A binder for the terminase small subunit faces a problem of mixed chemistry. The site, a group of helices and adjoining loops, sets greasy side chains beside amides and charges of both signs, and covering the former risks shutting the latter away from water. All structures here are models, so read every effect on binding as a prediction, not a measurement.

The target sequence is: MGNCEKNDWTKTKQYRNLKRFMIQDLENAGLNREPYLDMVGQYMAFWVQLQMLNQDINERGICVEYQNGNNQMGVTDNKSVAAAVRVNARMESILASLGYKARALKSGASAASGEDDEL

The starting design, a 66-residue minibinder, is: SNFEFIILFQEINKIFNKQVGSRDKEEAIKKLQKIMKEVSKIGDENSDLFEDFKEQAEKFIKIVEN

The predicted pose of the binder on its target:
Amino acid sequence: MGNCEKNDWTKTKQYRNLKRFMIQDLENAGLNREPYLDMVGQYMAFWVQLQMLNQDINERGICVEYQNGNNQMGVTDNKSVAAAVRVNARMESILASLGYKARALKSGASAASGEDDEL
Amino acid sequence: SNFEFIILFQEINKIFNKQVGSRDKEEAIKKLQKIMKEVSKIGDENSDLFEDFKEQAEKFIKIVEN
Repeated sequence: MGNCEKNDWTKTKQYRNLKRFMIQDLENAGLNREPYLDMVGQYMAFWVQLQMLNQDINERGICVEYQNGNNQMGVTDNKSVAAAVRVNARMESILASLGYKARALKSGASAASGEDDEL
Repeated sequence: SNFEFIILFQEINKIFNKQVGSRDKEEAIKKLQKIMKEVSKIGDENSDLFEDFKEQAEKFIKIVEN
């Protein structure tokens, strides 16, 4: 079922909606200038990569079969899983740099989410 | 409100990508369902983004269950 090798995620409604809302957030904060516009661009580029990786995971699963003459016959990890984790971390870092976590806390999404865990 | 949505979008991606390679599928599904409830509290004003989120979260749950 690998029929989406060339899917252009930059032409989807999801891409347009997310990018538009992020740019609107910059405009509302008076930050619709560089380097903040570049940060949104970077976020959207990573978002595209993440969609491609998630699509591959959906199509091939978390393990992929291989066969060669060594002792490790059968399955190996789908490398897209680890790549997706790394892309996610970069995207989260961009959101933090744009102040998204601080704004979410001010909008009342916070409680003492910190767990009292003294280990 | 829109920025909260974007953060929650990022959280379901993080849960999916972390849990798709783990054995604790039930915990991942519960976390995803909890986030869908949080989004429903803020979703009416941003119907386009809410629908995109719901579609993505439902796909993630389906994949994690398998």

The binder meets the target mainly through its first and third helices. Each candidate makes its substitutions in the working design, the best binder so far, and is compared with it.

Q: What does Gly21Asp do in the first helix?

A: It is expected to make little difference and is set aside. The glycine only grazes the target's Ile62, so there is little to lose. The model cannot place this candidate reliably, leaving the aspartate's contacts unknown.

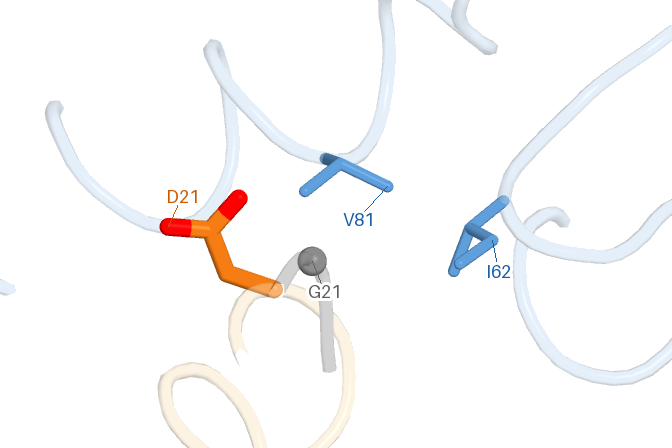
Gly21Asp near the target's Ile62 and Val81, with the old side chain gray, the new one orange and target residues blue. Here and below, any dashes link polar atoms that lie close in one sampled model; the text follows the consensus of the predictions, so the two can differ.

Q: How does Phe16Trp fare in the same helix?

A: It is expected to hurt, so the phenylalanine stays. That ring rests against the target's Asn54. The larger indole may fit poorly there, though no dependable pose confirms this.

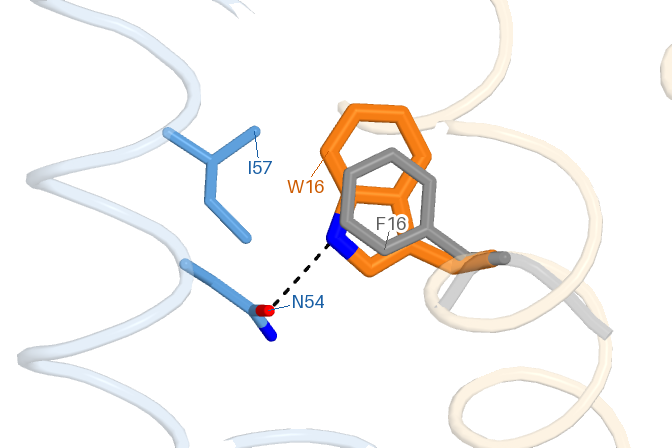
Phe16Trp with the target's Asn54 and Ile57.

Q: What about trimming a carbon with Ile7Val?

A: The predicted effect is neutral, and isoleucine remains. Valine keeps the contact with the target's Tyr100 and adds its Ala104, while the binder's Leu49 reaches the target's Asn17. Either branched, nonpolar side chain seems to suit this loop.

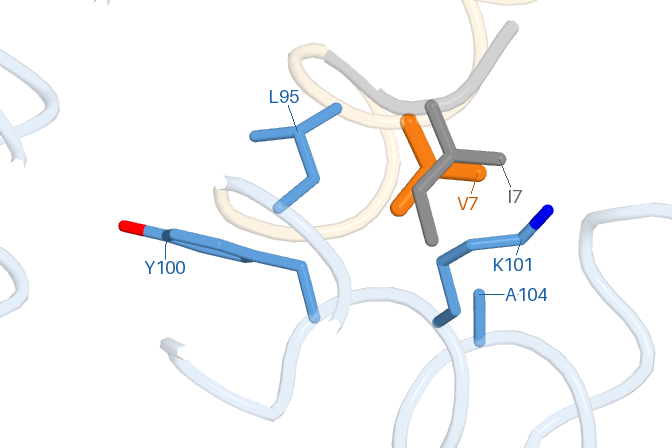
Ile7Val with the target's Leu95, Tyr100, Lys101 and Ala104.

Q: Does a charge near the amino terminus, from Asn2Asp, matter?

A: Binding is expected to stay much the same, and the working design is unchanged. The asparagine lies against the target's Phe21. Aspartate is similarly small and polar, which may explain the tolerance, but its placement is uncertain.

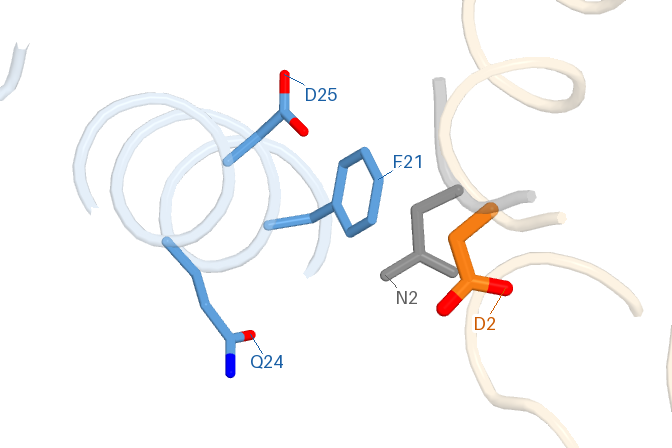
Asn2Asp with the target's Phe21, Gln24 and Asp25.

Q: What follows from Glu4Met, a little further along?

A: This substitution is expected to help and enters the working design. Glutamate touches the target's Ala104 and hydrogen bonds to its Ser107, whereas methionine keeps only the alanine contact. An uncharged chain plausibly sits more easily against that methyl group. Elsewhere, the binder's Phe3 and Asp48 gain contacts with the target's Phe21 and Asn17, respectively, while its Gln10 loses a hydrogen bond to the target's Asn88 and its Phe16 leaves the target's Asn54.

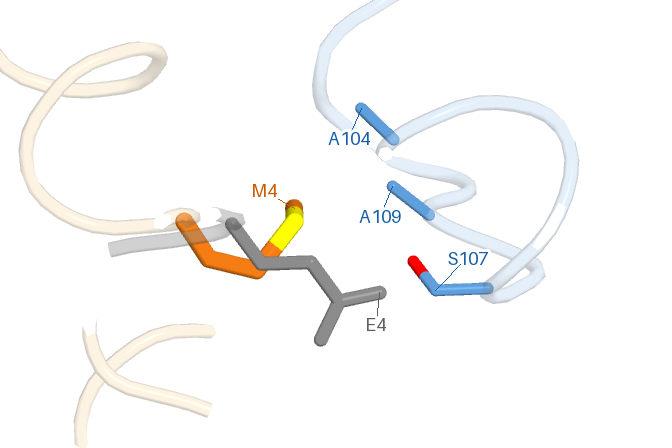
Glu4Met with the target's Ala104, Ser107 and Ala109.

Q: How does Asp52Gly play out in the third helix?

A: It is expected to hurt badly and is dropped. The aspartate forms a salt bridge with the target's Lys13, touches its Gln14 and hydrogen bonds to its Asn17. The candidate's pose is unresolved, but glycine has no side chain for these jobs and also tends to weaken helices.

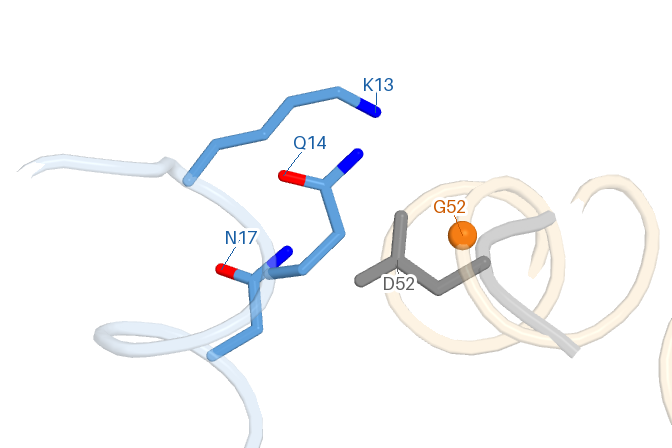
Asp52Gly, laid onto the earlier design's pose, with the target's Lys13, Gln14 and Asn17.

Q: And Gln56Ile, one turn on?

A: Expect it to hurt; glutamine is retained. The original residue only brushes the target's Gln51 and Asn54, and the candidate has no trustworthy pose, so contacts explain little. A greasy, branched chain may be a poor neighbour for those amides.

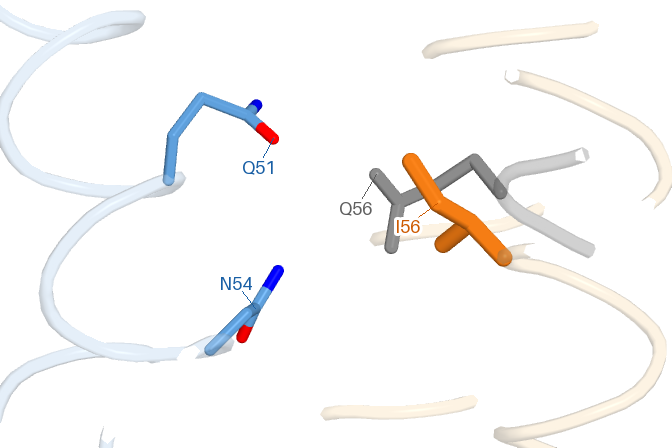
Gln56Ile with the target's Gln51 and Asn54.

Q: What happens when Asn2Val and Lys14Asn come together in the first helix?

A: The pair is expected to hurt, and neither is kept. Valine replaces a polar residue beside the target's Phe21, and asparagine removes the charge that pairs with its Glu92. With both changed and the pose unclear, neither can be singled out.

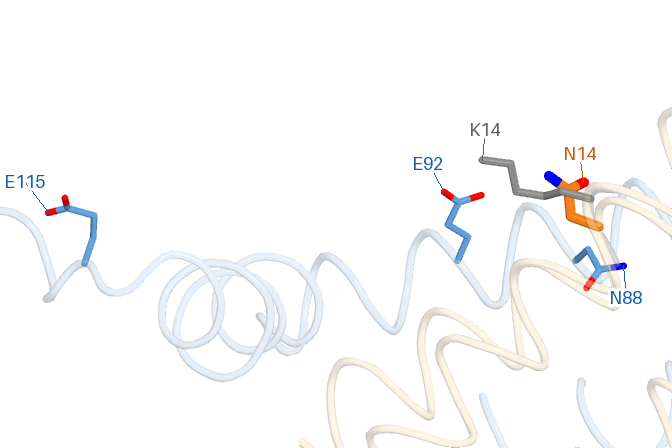
Lys14Asn with the target's Asn88, Glu92 and Glu115.

Q: What does an aromatic ring bring in Ile6Phe?

A: No real change is expected, so isoleucine stays. Both residues meet the target's Leu18, Phe21 and Leu95, but the ring trades its Tyr100 for its Met22 and Asp25. The pose shifts, letting the binder's Asn2 hydrogen bond to that aspartate while its Phe3 loses the target's Phe21, Tyr100 and Ala104. Gains and losses appear to cancel.

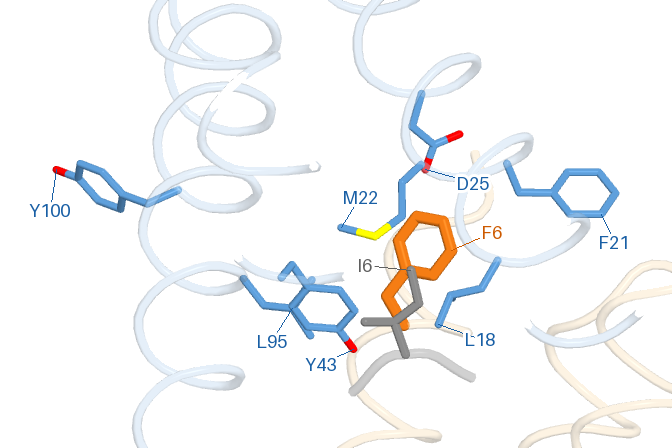
Ile6Phe with the target's Leu18, Phe21, Met22, Asp25, Leu95 and Tyr100.

Q: How does Asn17Trp fare, further down the first helix?

A: It is expected to help and is carried forward. Where asparagine touches just the target's Val85, tryptophan also covers its Leu50, Ala84 and Asn88 and hydrogen bonds to its Asn54. The indole, broadly nonpolar with a single donor, seems well matched to this mixed patch. Among other adjustments, the binder's Ile7 gains the target's Leu95, and its Met4 leaves the target's Ala104.

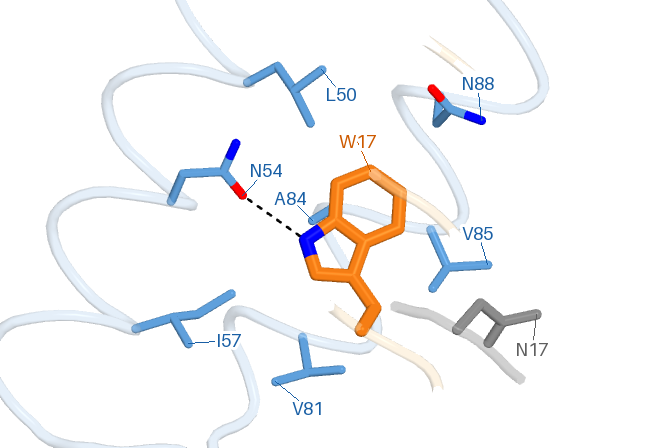
Asn17Trp with the target's Leu50, Asn54, Ala84, Val85 and Asn88.

Q: What comes of Met4Asp?

A: It is expected to hurt severely, and methionine holds its place. Methionine now lies against the target's Gly108, while the aspartate candidate cannot be positioned with confidence. Since glutamate also does less well here, this spot seems to disfavor acids.

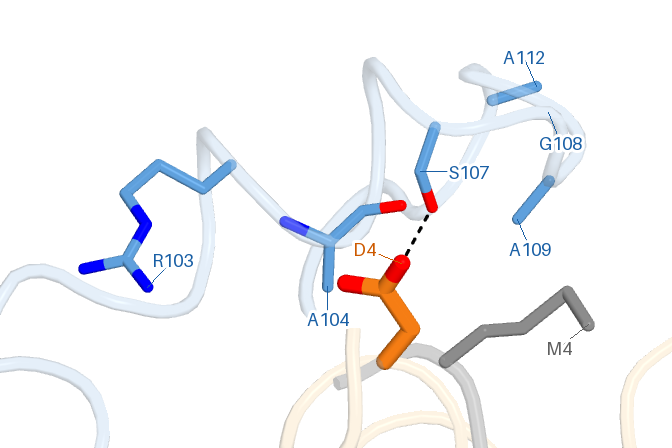
Met4Asp with the target's Arg103, Ala104, Ser107 and Gly108.

Q: How about Asn2Phe at the start of the helix?

A: This one is expected to hurt greatly and is discarded. Swapping the asparagine beside the target's Phe21 for a ring might suggest stacking, but no reliable pose emerges. Asparagine and aspartate both cap helices well, a role phenylalanine may fail to fill.

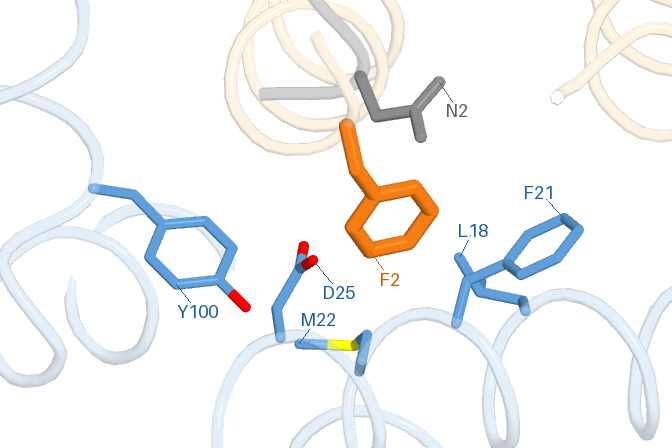
Asn2Phe with the target's Leu18, Phe21, Met22, Asp25 and Tyr100.

Q: What is the effect of Phe9Gln, also in the first helix?

A: It is expected to help, and glutamine joins the working design. Neither residue makes lasting contact with the target. The binder's Asn13 switches its hydrogen bond from the target's Asn54 to its Asn88, which the binder's Gln10 no longer rests against. These shifts do not clearly explain the gain, which is probably indirect.

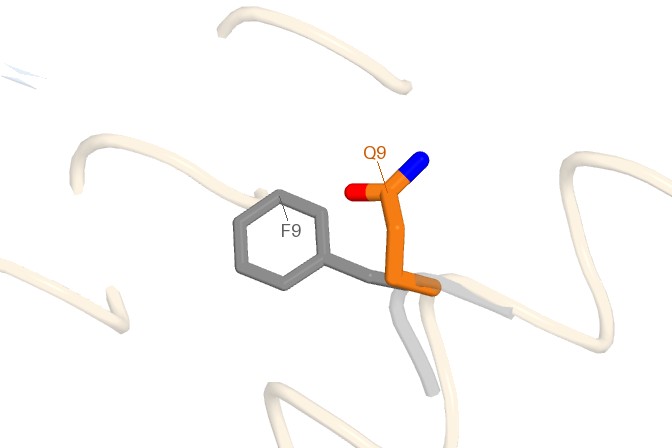
Phe9Gln, with no target residue near enough to be drawn.

Q: Where does Asn2Ile lead?

A: It is expected to hurt a great deal, so asparagine again remains beside the target's Phe21. The new pose is undetermined. With aspartate tolerated and phenylalanine not, the likely lesson is that this position needs a small polar residue.

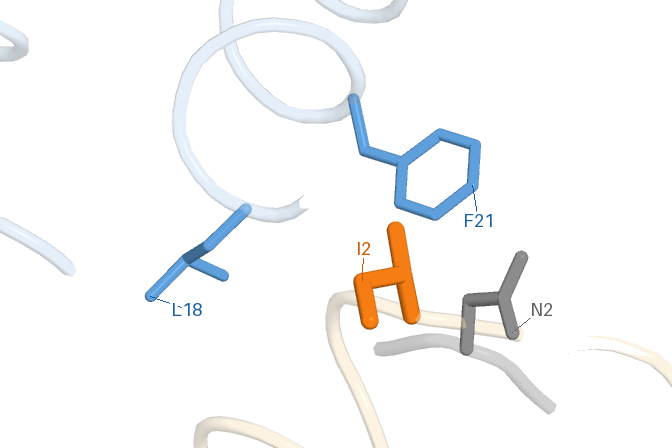
Asn2Ile with the target's Leu18 and Phe21.

Q: What does one extra carbon do in Val20Leu?

A: The substitution is expected to hurt sharply and is left behind. Valine touches the target's Val81, whereas leucine leaves it for the target's Ile57 and Ile62, and the binder's Gln10 gains a hydrogen bond to the target's Tyr43. These contacts hardly account for so large a drop, though shape or the lost valine contact may matter.

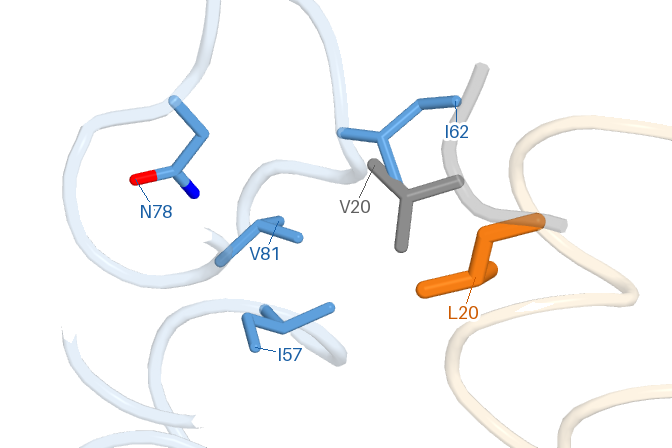
Val20Leu with the target's Ile57, Ile62 and Val81.

Q: How do Ile7Arg and Leu49Phe, in the first and third helices, do together?

A: They are expected to hurt heavily, and both are rejected. The isoleucine nestles among the target's Leu95, Tyr100, Lys101 and Ala104, and the leucine meets its Asn17 and Phe21. Arginine could bring charge into a greasy spot, or phenylalanine could crowd its neighbours; no settled pose separates these possibilities.

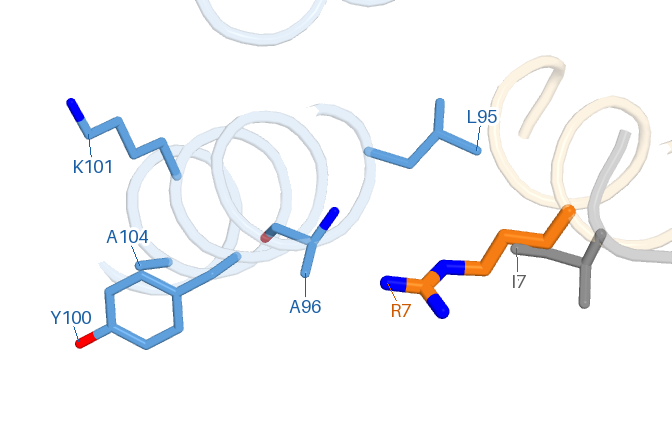
Ile7Arg with the target's Leu95, Tyr100, Lys101 and Ala104.

Q: What of Phe3Arg combined with Trp17Leu in the first helix?

A: Together they are expected to help, and both are adopted. Arginine keeps the target's Phe21 and Tyr100, gives up its Arg103 and Ala104, and turns a simple contact with its Asp25 into a salt bridge. Leucine retains only the target's Ala84 and Val85, losing the indole's wider reach and hydrogen bond. As the pose shifts, the binder's Gln10 gains hydrogen bonds with the target's Tyr43 and Asn88, while its Ile7 loses the target's Leu95 and Ala104. The credit belongs to the pair.

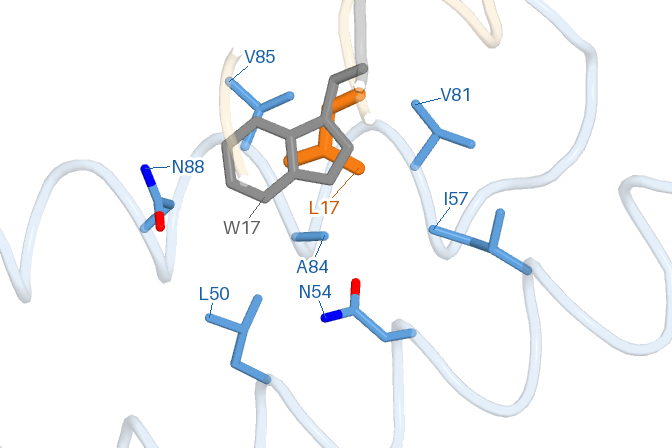
Trp17Leu with the target's Leu50, Asn54, Ala84, Val85 and Asn88.

Q: What does Gly21Ile do?

A: It is expected to help and becomes part of the working design. Glycine has no steady partner, but isoleucine reaches the target's Val81. Since aspartate makes little difference here, the gain probably comes from nonpolar contact, beyond merely having a side chain.

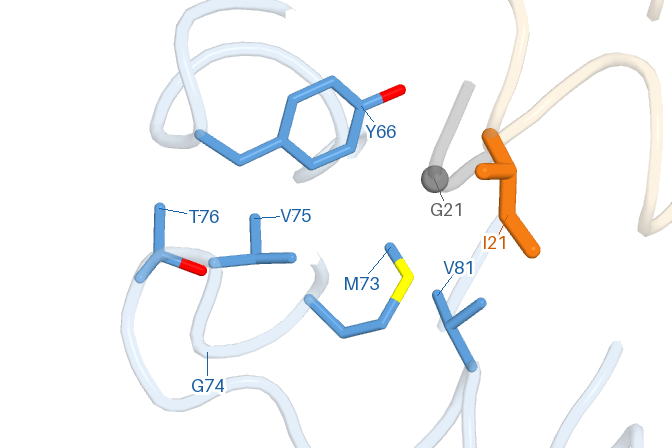
Gly21Ile with the target's Tyr66, Val75 and Val81.

That candidate is the best overall, carrying Phe3Arg, Glu4Met, Phe9Gln, Asn17Leu and Gly21Ile. It is predicted to bind far better than the start, with a confidently modelled interface.

Its sequence is: SNRMFIILQQEINKIFLKQVISRDKEEAIKKLQKIMKEVSKIGDENSDLFEDFKEQAEKFIKIVEN

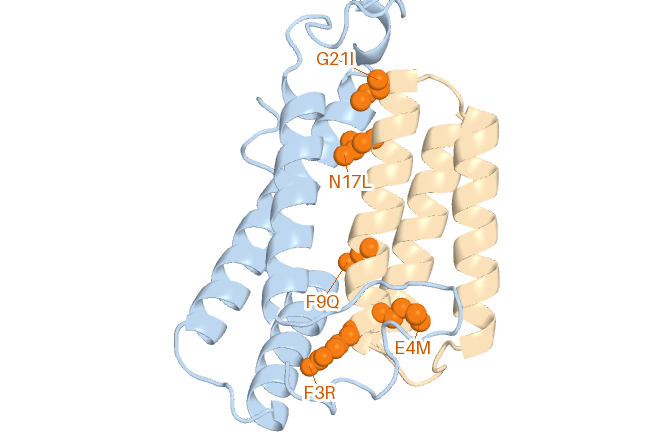
The final complex, with the target pale blue, the binder pale orange and side chains that differ from the start as orange spheres.

The predictions favor a first helix that lays nonpolar side chains over two target patches. At one end, the binder's Ile6 and Ile7 cover the area around the target's Leu18, Phe21, Leu95 and Tyr100, with methionine at binder position 4 toward the neighbouring loop. At the other, the binder's Phe16, Leu17, Val20 and Ile21 meet the target's Ile57, Ile62, Val81, Ala84 and Val85.

Polar partners complete the favored model. The binder's Gln10 hydrogen bonds to the target's Tyr43 and Asn88, while its Arg3, Lys14 and Asp52 pair with the target's Asp25, Glu92 and Lys13, respectively. Of these, only Asp52 is tested alone.

On the binder, the predictions favor a small polar residue at position 2 and glutamine at 9 and 56. They argue against greasy residues at 2, acids at 4, glycine at 52, and enlarging Phe16 to tryptophan or Val20 to leucine.